# Binding along a strand of a CobW C-terminal domain

A phenylalanine sits at the centre of this site, in a beta strand whose backbone is available for pairing with another protein. The target is a CobW C-terminal domain-containing protein from Heterosigma akashiwo, and the binder is a 65-residue minibinder. All structures and binding effects described here are computed predictions, not laboratory measurements.

Target sequence: MPTCTLPFCVCLLQPNSLTRLMDFVVSDMSTVIRSKGFCWLATRNDQMGVWSQAGGSYTQGPGGAWWAATPAAEWPEDPEEAACVREDFEGPYGDRRQELVFIGMGMDASQLRGRLTNALLTDKEMAAGPASWAALEDSFPEWLLEGAEEGEEDK

Starting binder: QPSAEDLILISIRQGPKGGRPEEEIYVFKPEDRDIMLEYLKSKYPSELIKEGIRELMRMIEELRQ

In silico complex, binder last:
Amino acid sequence: MPTCTLPFCVCLLQPNSLTRLMDFVVSDMSTVIRSKGFCWLATRNDQMGVWSQAGGSYTQGPGGAWWAATPAAEWPEDPEEAACVREDFEGPYGDRRQELVFIGMGMDASQLRGRLTNALLTDKEMAAGPASWAALEDSFPEWLLEGAEEGEEDK
Amino acid sequence: QPSAEDLILISIRQGPKGGRPEEEIYVFKPEDRDIMLEYLKSKYPSELIKEGIRELMRMIEELRQ
Repeated sequence: MPTCTLPFCVCLLQPNSLTRLMDFVVSDMSTVIRSKGFCWLATRNDQMGVWSQAGGSYTQGPGGAWWAATPAAEWPEDPEEAACVREDFEGPYGDRRQELVFIGMGMDASQLRGRLTNALLTDKEMAAGPASWAALEDSFPEWLLEGAEEGEEDK
Repeated sequence: QPSAEDLILISIRQGPKGGRPEEEIYVFKPEDRDIMLEYLKSKYPSELIKEGIRELMRMIEELRQ
């Protein structure tokens, strides 16, 4: 039978500082074979950040707008599909969240969680609100949202 | 308790996610991997987890060389 350990620290509803998240990525990933998912970035609050890492290779790119950042006119027209969208909504930030999967050997879950927690906004940063988050340091390249849609057919 | 050869999957969810735990940790021994992977696929059908599991299976095969 699989062993499922569910030790929880209080997981706050907070985005990441992109700068601190990138420090995590480049510093110590030796036990992580692969990681994937999406994350919420304070300086890029409207766009889902798609995370993909394999070995020493890492990419972070746009995954589309959060539904919470999408005008209602652009939501699915089918009421049942719109209801499915709302299932991920909770609190003032809607569907904004992190979902990350790490696969590896010799990983220490408490250490990994602690390092990821260090990338989150502090409570003071969080309380300052989205307008203040936009002013946080983000020296990384802007995502090419309009002209670099995924799923291109030619290349 | 995990050994150095055990495969570990850590799924971390931060923020609201109805009904799902915020952190899940799965440890499986190499001989139990097929059973564990089928269980995880049924419990976490998202493409992210399925892709991670496929990559894990590929890497396990390479290590057995």

The binder's first strand forms backbone hydrogen bonds with the target's Gln98, Leu100, Phe102 and Gly104. Each step alters the parent, meaning the best design so far. Replaced residues always belong to the binder, and the residues they touch belong to the target.

## The paired strand

Step 1 is Ile10Ser. Ile10 pairs its backbone with Phe102 and rests against Met107, Ala109 and Leu112. With Ile10Ser applied, binding is presumably reduced. The variant has no reliable predicted placement. Serine can offer the same backbone bonds, but is probably too small and polar to cover this hydrophobic patch.

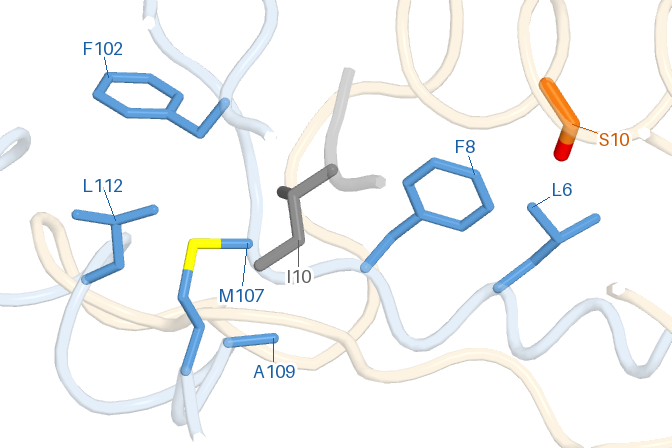
Ile10Ser near the target's Phe102, Met107, Ala109 and Leu112, with the old side chain gray, the new one orange and target residues blue. Dashes in these pictures mark polar contacts in a single prediction; a bond that most other predictions lack is treated as absent in the text.

Step 2, Leu9Tyr, changes a side chain lying on Val101 and Ile103. All told, the variant is predicted to bind more weakly. Its position on the target is uncertain. Tyrosine's size or its hydroxyl may suit these aliphatic neighbours poorly in this parent.

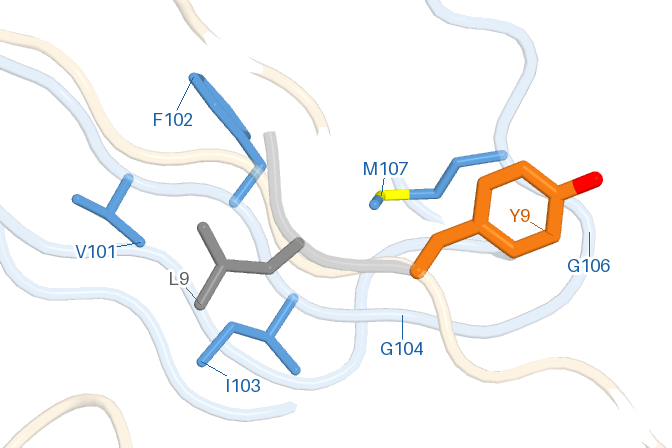
Leu9Tyr beside the target's Val101 and Ile103.

Step 3 is Leu9Tyr/Gln14Ile. Besides Leu9, it removes Gln14, which hydrogen-bonds to Gln98 and touches Cys11 and Leu120. The pair performs worse than the parent in the prediction. No dependable complex emerges. Since Leu9Tyr is unfavourable alone, we learn only that Ile14 does not rescue it.

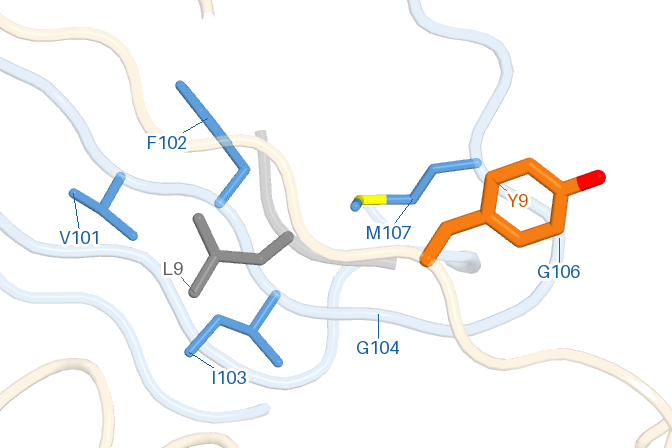
The Leu9Tyr half of the pair, near the target's Val101, Phe102 and Ile103.

Step 4 is Ile12Asn/Tyr26Thr. Ile12 pairs with Leu100 and leans on Phe102, while Tyr26, in the second strand, meets Cys4. With both applied, predicted binding is reduced. The docking is unresolved. Each replacement gives up nonpolar surface, and either could be responsible.

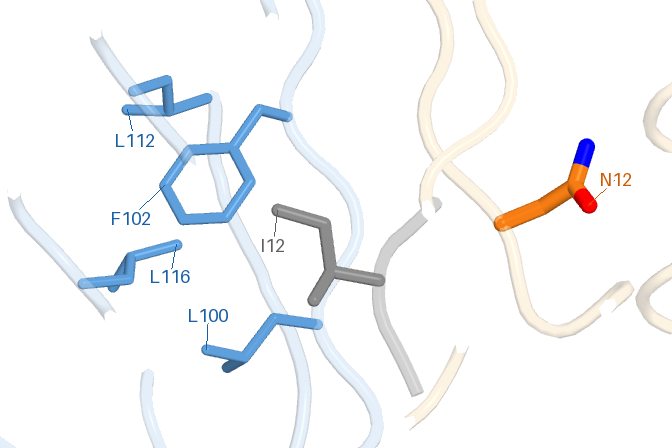
Ile12Asn among the target's Leu100, Phe102, Leu112 and Leu116.

## The loops and the strand beside them

Step 5, Lys17Glu, reverses the charge of a loop residue that only grazes Asp88 and Glu90. The variant is expected to bind more weakly. It finds no trustworthy placement. Repulsion from those acidic residues is plausible, since charges act beyond direct contact.

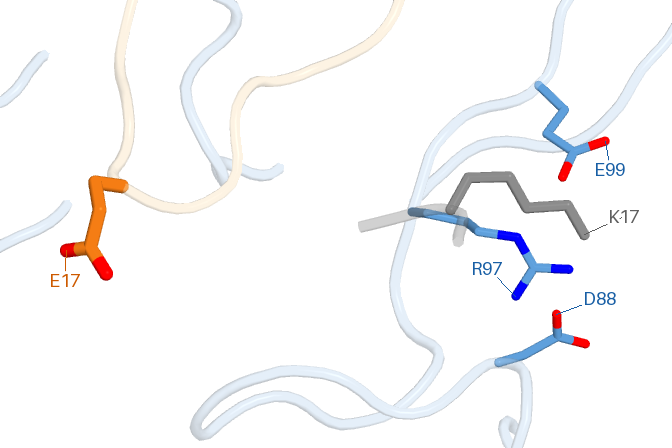
Lys17Glu near the target's Asp88, Arg97 and Glu99.

Step 6 is Glu24Ser/Leu48Phe. Glu24 has no lasting partner, whereas Leu48 sits against Lys36 and Gly37. Against the target, the modelled variant performs worse than the parent. Its binding geometry is uncertain. The larger ring may crowd the interface, but the two replacements cannot be separated.

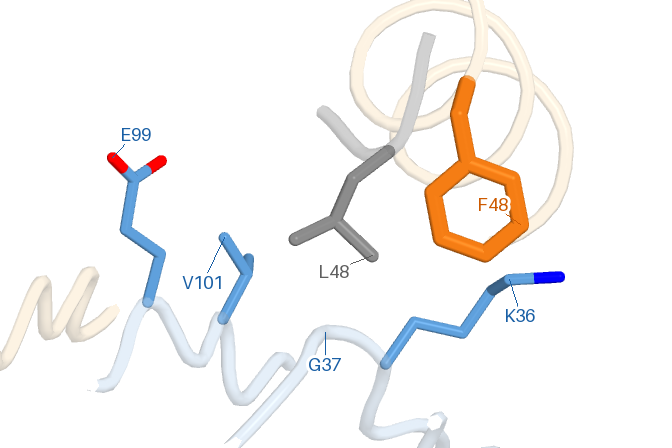
Leu48Phe beside the target's Lys36 and Gly37.

Step 7 is Pro16Ala/Pro21Ser. Pro16 touches Glu90, and Pro21 makes no consistent contact. With these applied, binding is presumably maintained. Ala16 lets go of Glu90 and Ser21 just brushes Cys9, which suggests that neither proline is essential. The parent is retained.

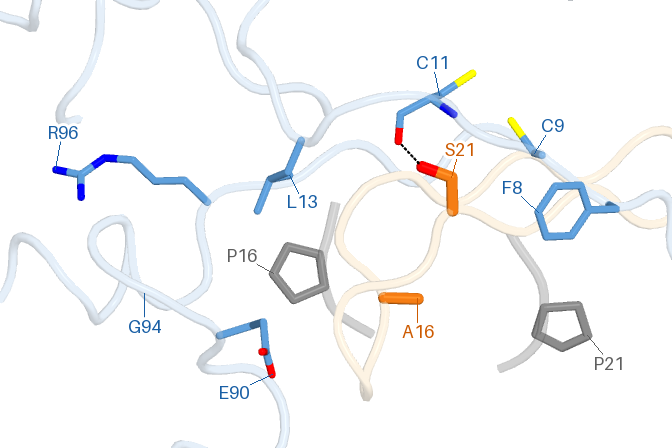
Pro16Ala/Pro21Ser with the target's Cys9, Cys11 and Glu90.

Step 8, Leu9Trp, returns to the strand position over Val101 and Ile103. All told, the variant is predicted to bind more weakly. No convincing pose is found, perhaps because the double ring needs more room than this parent provides.

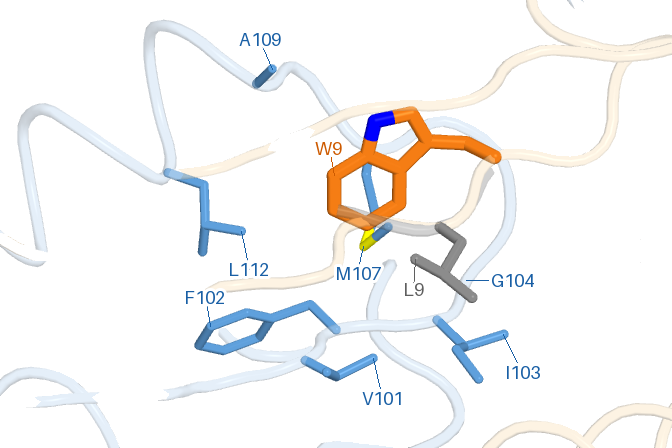
Leu9Trp near the target's Val101 and Ile103.

## The second helix

Step 9 is Leu56Asp, at a helix position packed against Ile103. The variant performs better than the parent in the prediction. The binder shifts, and Asp56 forms salt bridges with Arg34 and Lys36. The binder's Leu7 now reaches Gly104 and its Ile12 reaches Arg113, while its Gln14 leaves Leu120. Pairing with the basic patch probably outweighs the lost hydrophobic contact. This becomes the parent.

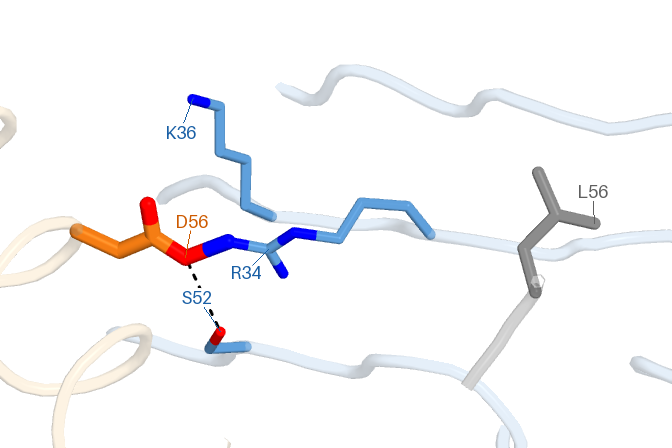
Leu56Asp with the target's Arg34, Lys36 and Ser52.

Step 10, Asp56Gln, alters the residue making those salt bridges. With it applied, binding is presumably reduced. The pose moves again, and Gln56 merely lies against Arg34. A neutral amide is no substitute, which supports the idea that negative charge matters here.

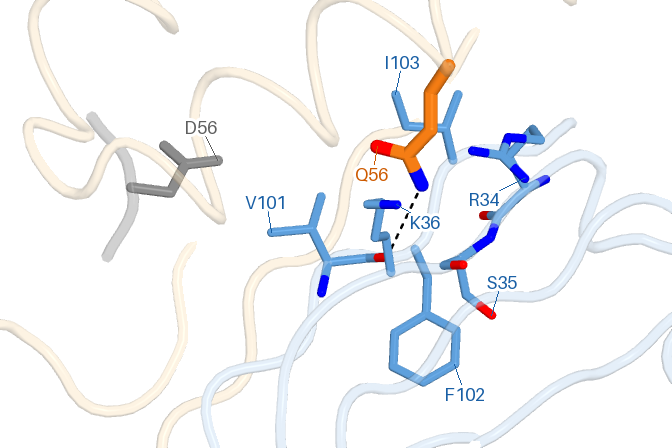
Asp56Gln near the target's Arg34, Lys36 and Ile103.

## The start of the strand and the helical face

Step 11 is Ile8Tyr. Ile8 pairs its backbone with Gly104 and touches Met107. The variant is predicted to bind much more weakly. Its placement is unreliable; a long aromatic side chain may not fit where the target's strand gives way to a loop.

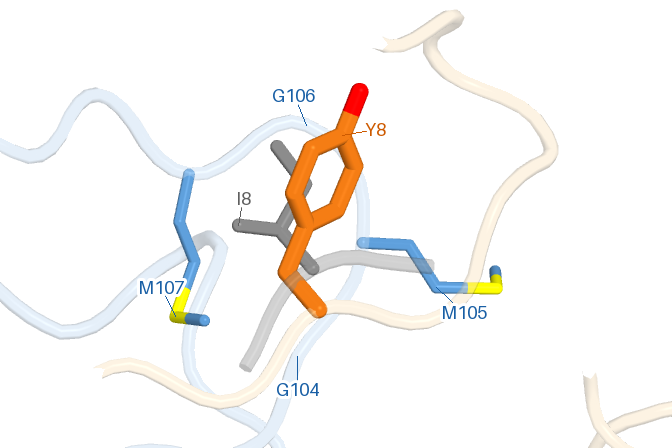
Ile8Tyr beside the target's Gly104, Met105 and Met107.

Step 12 is Ile8Leu/Leu48Gly. Ile8 has the same partners as before, but Leu48 has no stable contact in this parent. The pair is computed to perform better than the parent. Leu8 keeps Gly104 and Met107, and Gly48 gains no partner, so the contacts do not explain the improvement. Leucine's shape or glycine's flexibility could contribute. Both are carried forward.

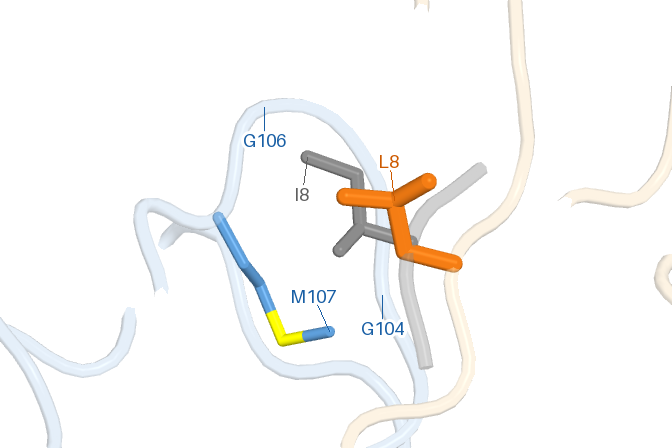
Ile8Leu near the target's Gly104, Gly106 and Met107.

Step 13, Ile49Leu, changes a second-helix residue that only skims Ser52. With it applied, predicted binding is maintained. Leu49 lightly touches Val50 and Ser52, and the binder's Leu40 loses Arg34. So loose a contact probably cannot distinguish the two isomers. The parent stays.

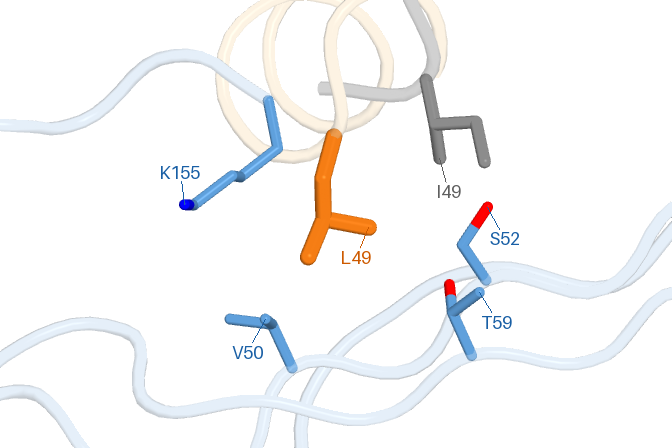
Ile49Leu near the target's Val50 and Ser52.

Step 14 is Tyr44Ile, at a loop position with no persistent target contact. All told, the variant is expected to bind about as well as the parent. Ile44 also stays clear of the target, which likely explains the indifference. Tyrosine is kept.

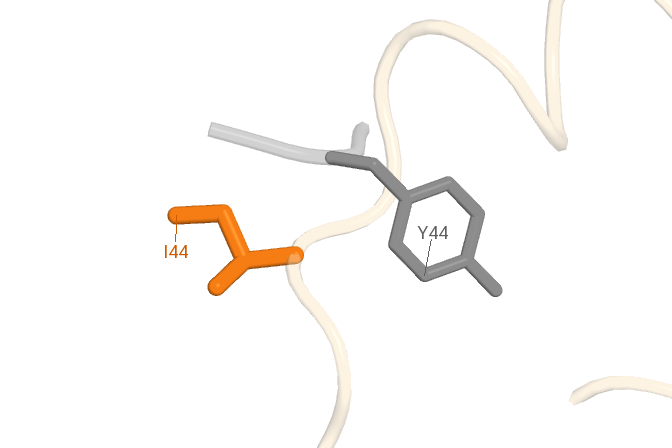
Tyr44Ile, with no target residue close enough to be drawn.

Step 15 is Arg33Glu, in the first helix, where Arg33 lies against Met105. The modelled variant performs worse than the parent. Glu33 has no regular partner; elsewhere, the binder's Ile53 loses Lys36 and its Leu63 gains the target's Ile33. Arginine's long side chain may supply packing that glutamate cannot, though the charge reversal could also matter.

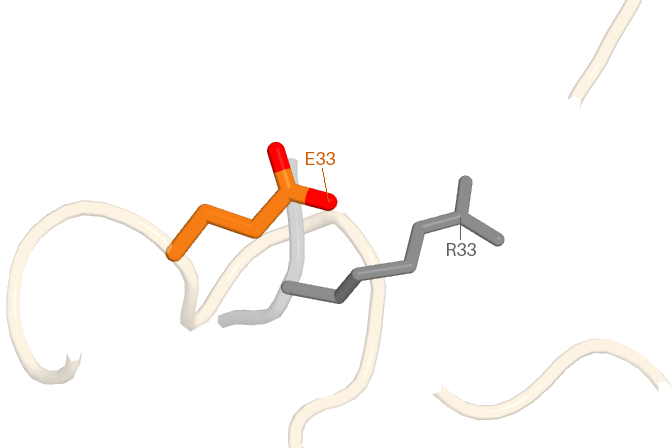
Arg33Glu, with no target residue near enough to appear.

## The central strand and its surroundings

Step 16 is Leu9Phe, with Leu9 still resting on Val101 and Ile103. With it applied, predicted binding is greatly enhanced. Phe9 keeps both partners, and the binder's Gly52 gains a backbone hydrogen bond to Lys36. The ring probably covers this surface more fully, without tyrosine's hydroxyl or tryptophan's bulk. Those residues were tried in an earlier parent, however, so the comparison is imperfect. Phe9 joins the parent.

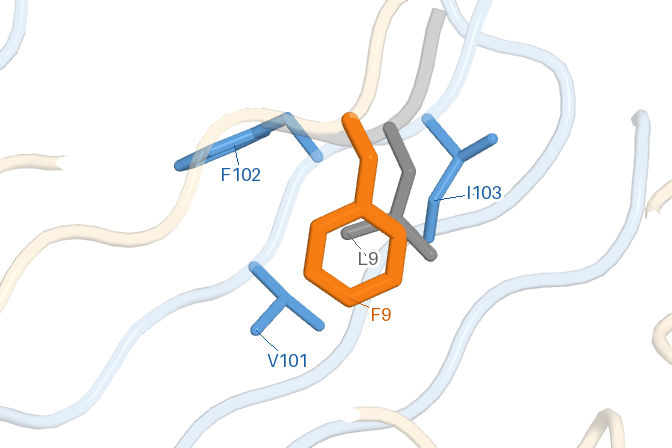
Leu9Phe with the target's Val101, Phe102 and Ile103.

Step 17 is Leu8Val. In this parent, Leu8's steady contact is its backbone bond to Gly104. The variant is predicted to bind far more weakly. Val8 preserves that bond and even touches Met107, while the binder's Ile53 loses Glu99. These small changes do not readily account for so large a drop.

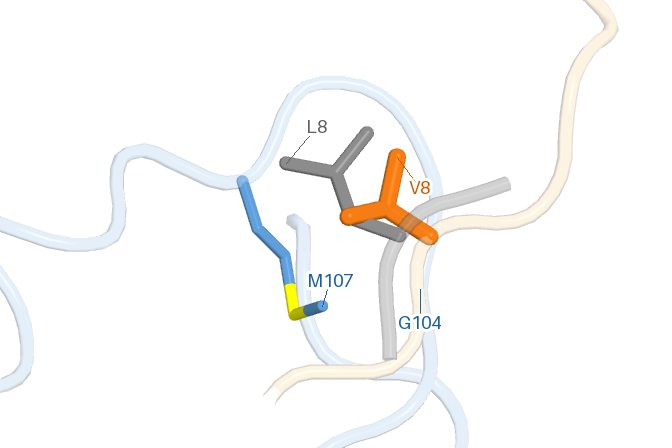
Leu8Val beside the target's Gly104 and Met107.

Step 18, Pro21Phe, changes a loop residue without a settled target partner. In the prediction, it performs far worse than the parent. No credible docking remains. Serine was tolerated here in an earlier double replacement, so the ring's bulk is a likelier cause than the loss of proline.

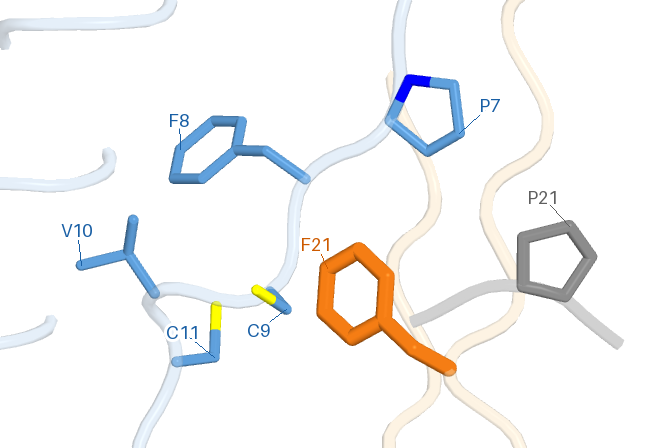
Pro21Phe near the target's Pro7, Phe8, Cys9 and Cys11.

Step 19 repeats Ile49Leu, but Ile49 now nestles against Lys36, Gly37, Phe38 and Val50. With it applied, binding is presumably much reduced. Leu49 trades Phe38 for Trp51, the binder's Lys50 and Ile53 also lose Phe38, and Ile53 leaves Glu99. Side-chain branching seems to matter once this position is closely packed, which would explain why the same replacement was neutral earlier.

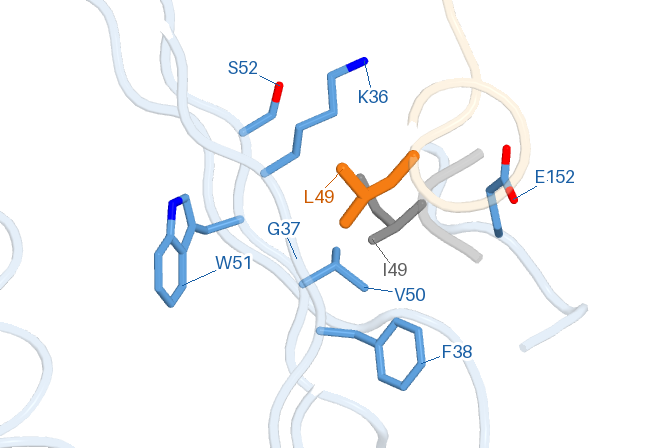
Ile49Leu among the target's Lys36, Gly37, Phe38, Val50 and Trp51.

## The whole interface

The best design comes from step 16 and carries Ile8Leu/Leu9Phe/Leu48Gly/Leu56Asp. Its interface is modelled with confidence, and it is predicted to bind far better than the starting binder.

Final binder: QPSAEDLLFISIRQGPKGGRPEEEIYVFKPEDRDIMLEYLKSKYPSEGIKEGIREDMRMIEELRQ

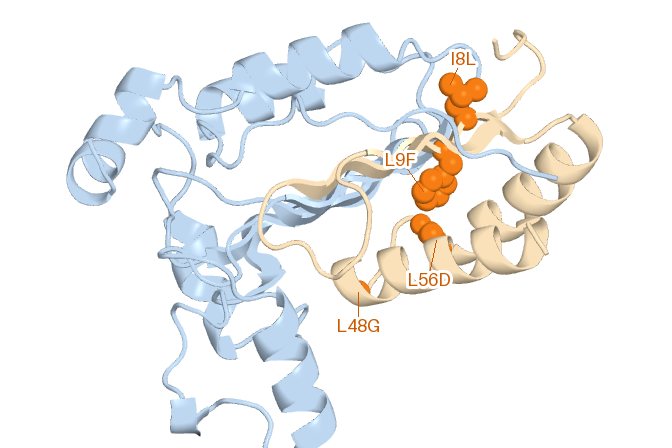
The final complex, with the target pale blue, the binder pale orange and side chains that differ from the start as orange spheres.

The predictions favor a binder whose positions 8, 10, 12 and 14 pair with the target's Gly104, Phe102, Leu100 and Gln98. Along this strand they favor leucine at 8, phenylalanine at 9 over Val101 and Ile103, and a hydrophobic residue such as isoleucine at 10, facing Met107 and Ala109. Beside the strand they favor aspartate at 56 for the target's Lys36, isoleucine at 49 against Phe38, and arginine at 33 on Met105. Glycine at 48 is supported only together with Leu8.

They disfavor tyrosine or valine at binder position 8, serine at 10, glutamate at 17 or 33, phenylalanine at 21 and glutamine at 56, as well as tyrosine or tryptophan at 9 in the starting design. Tolerance at positions 44 and 49 was seen only while they had little contact with the target, and should not be assumed once they pack against it.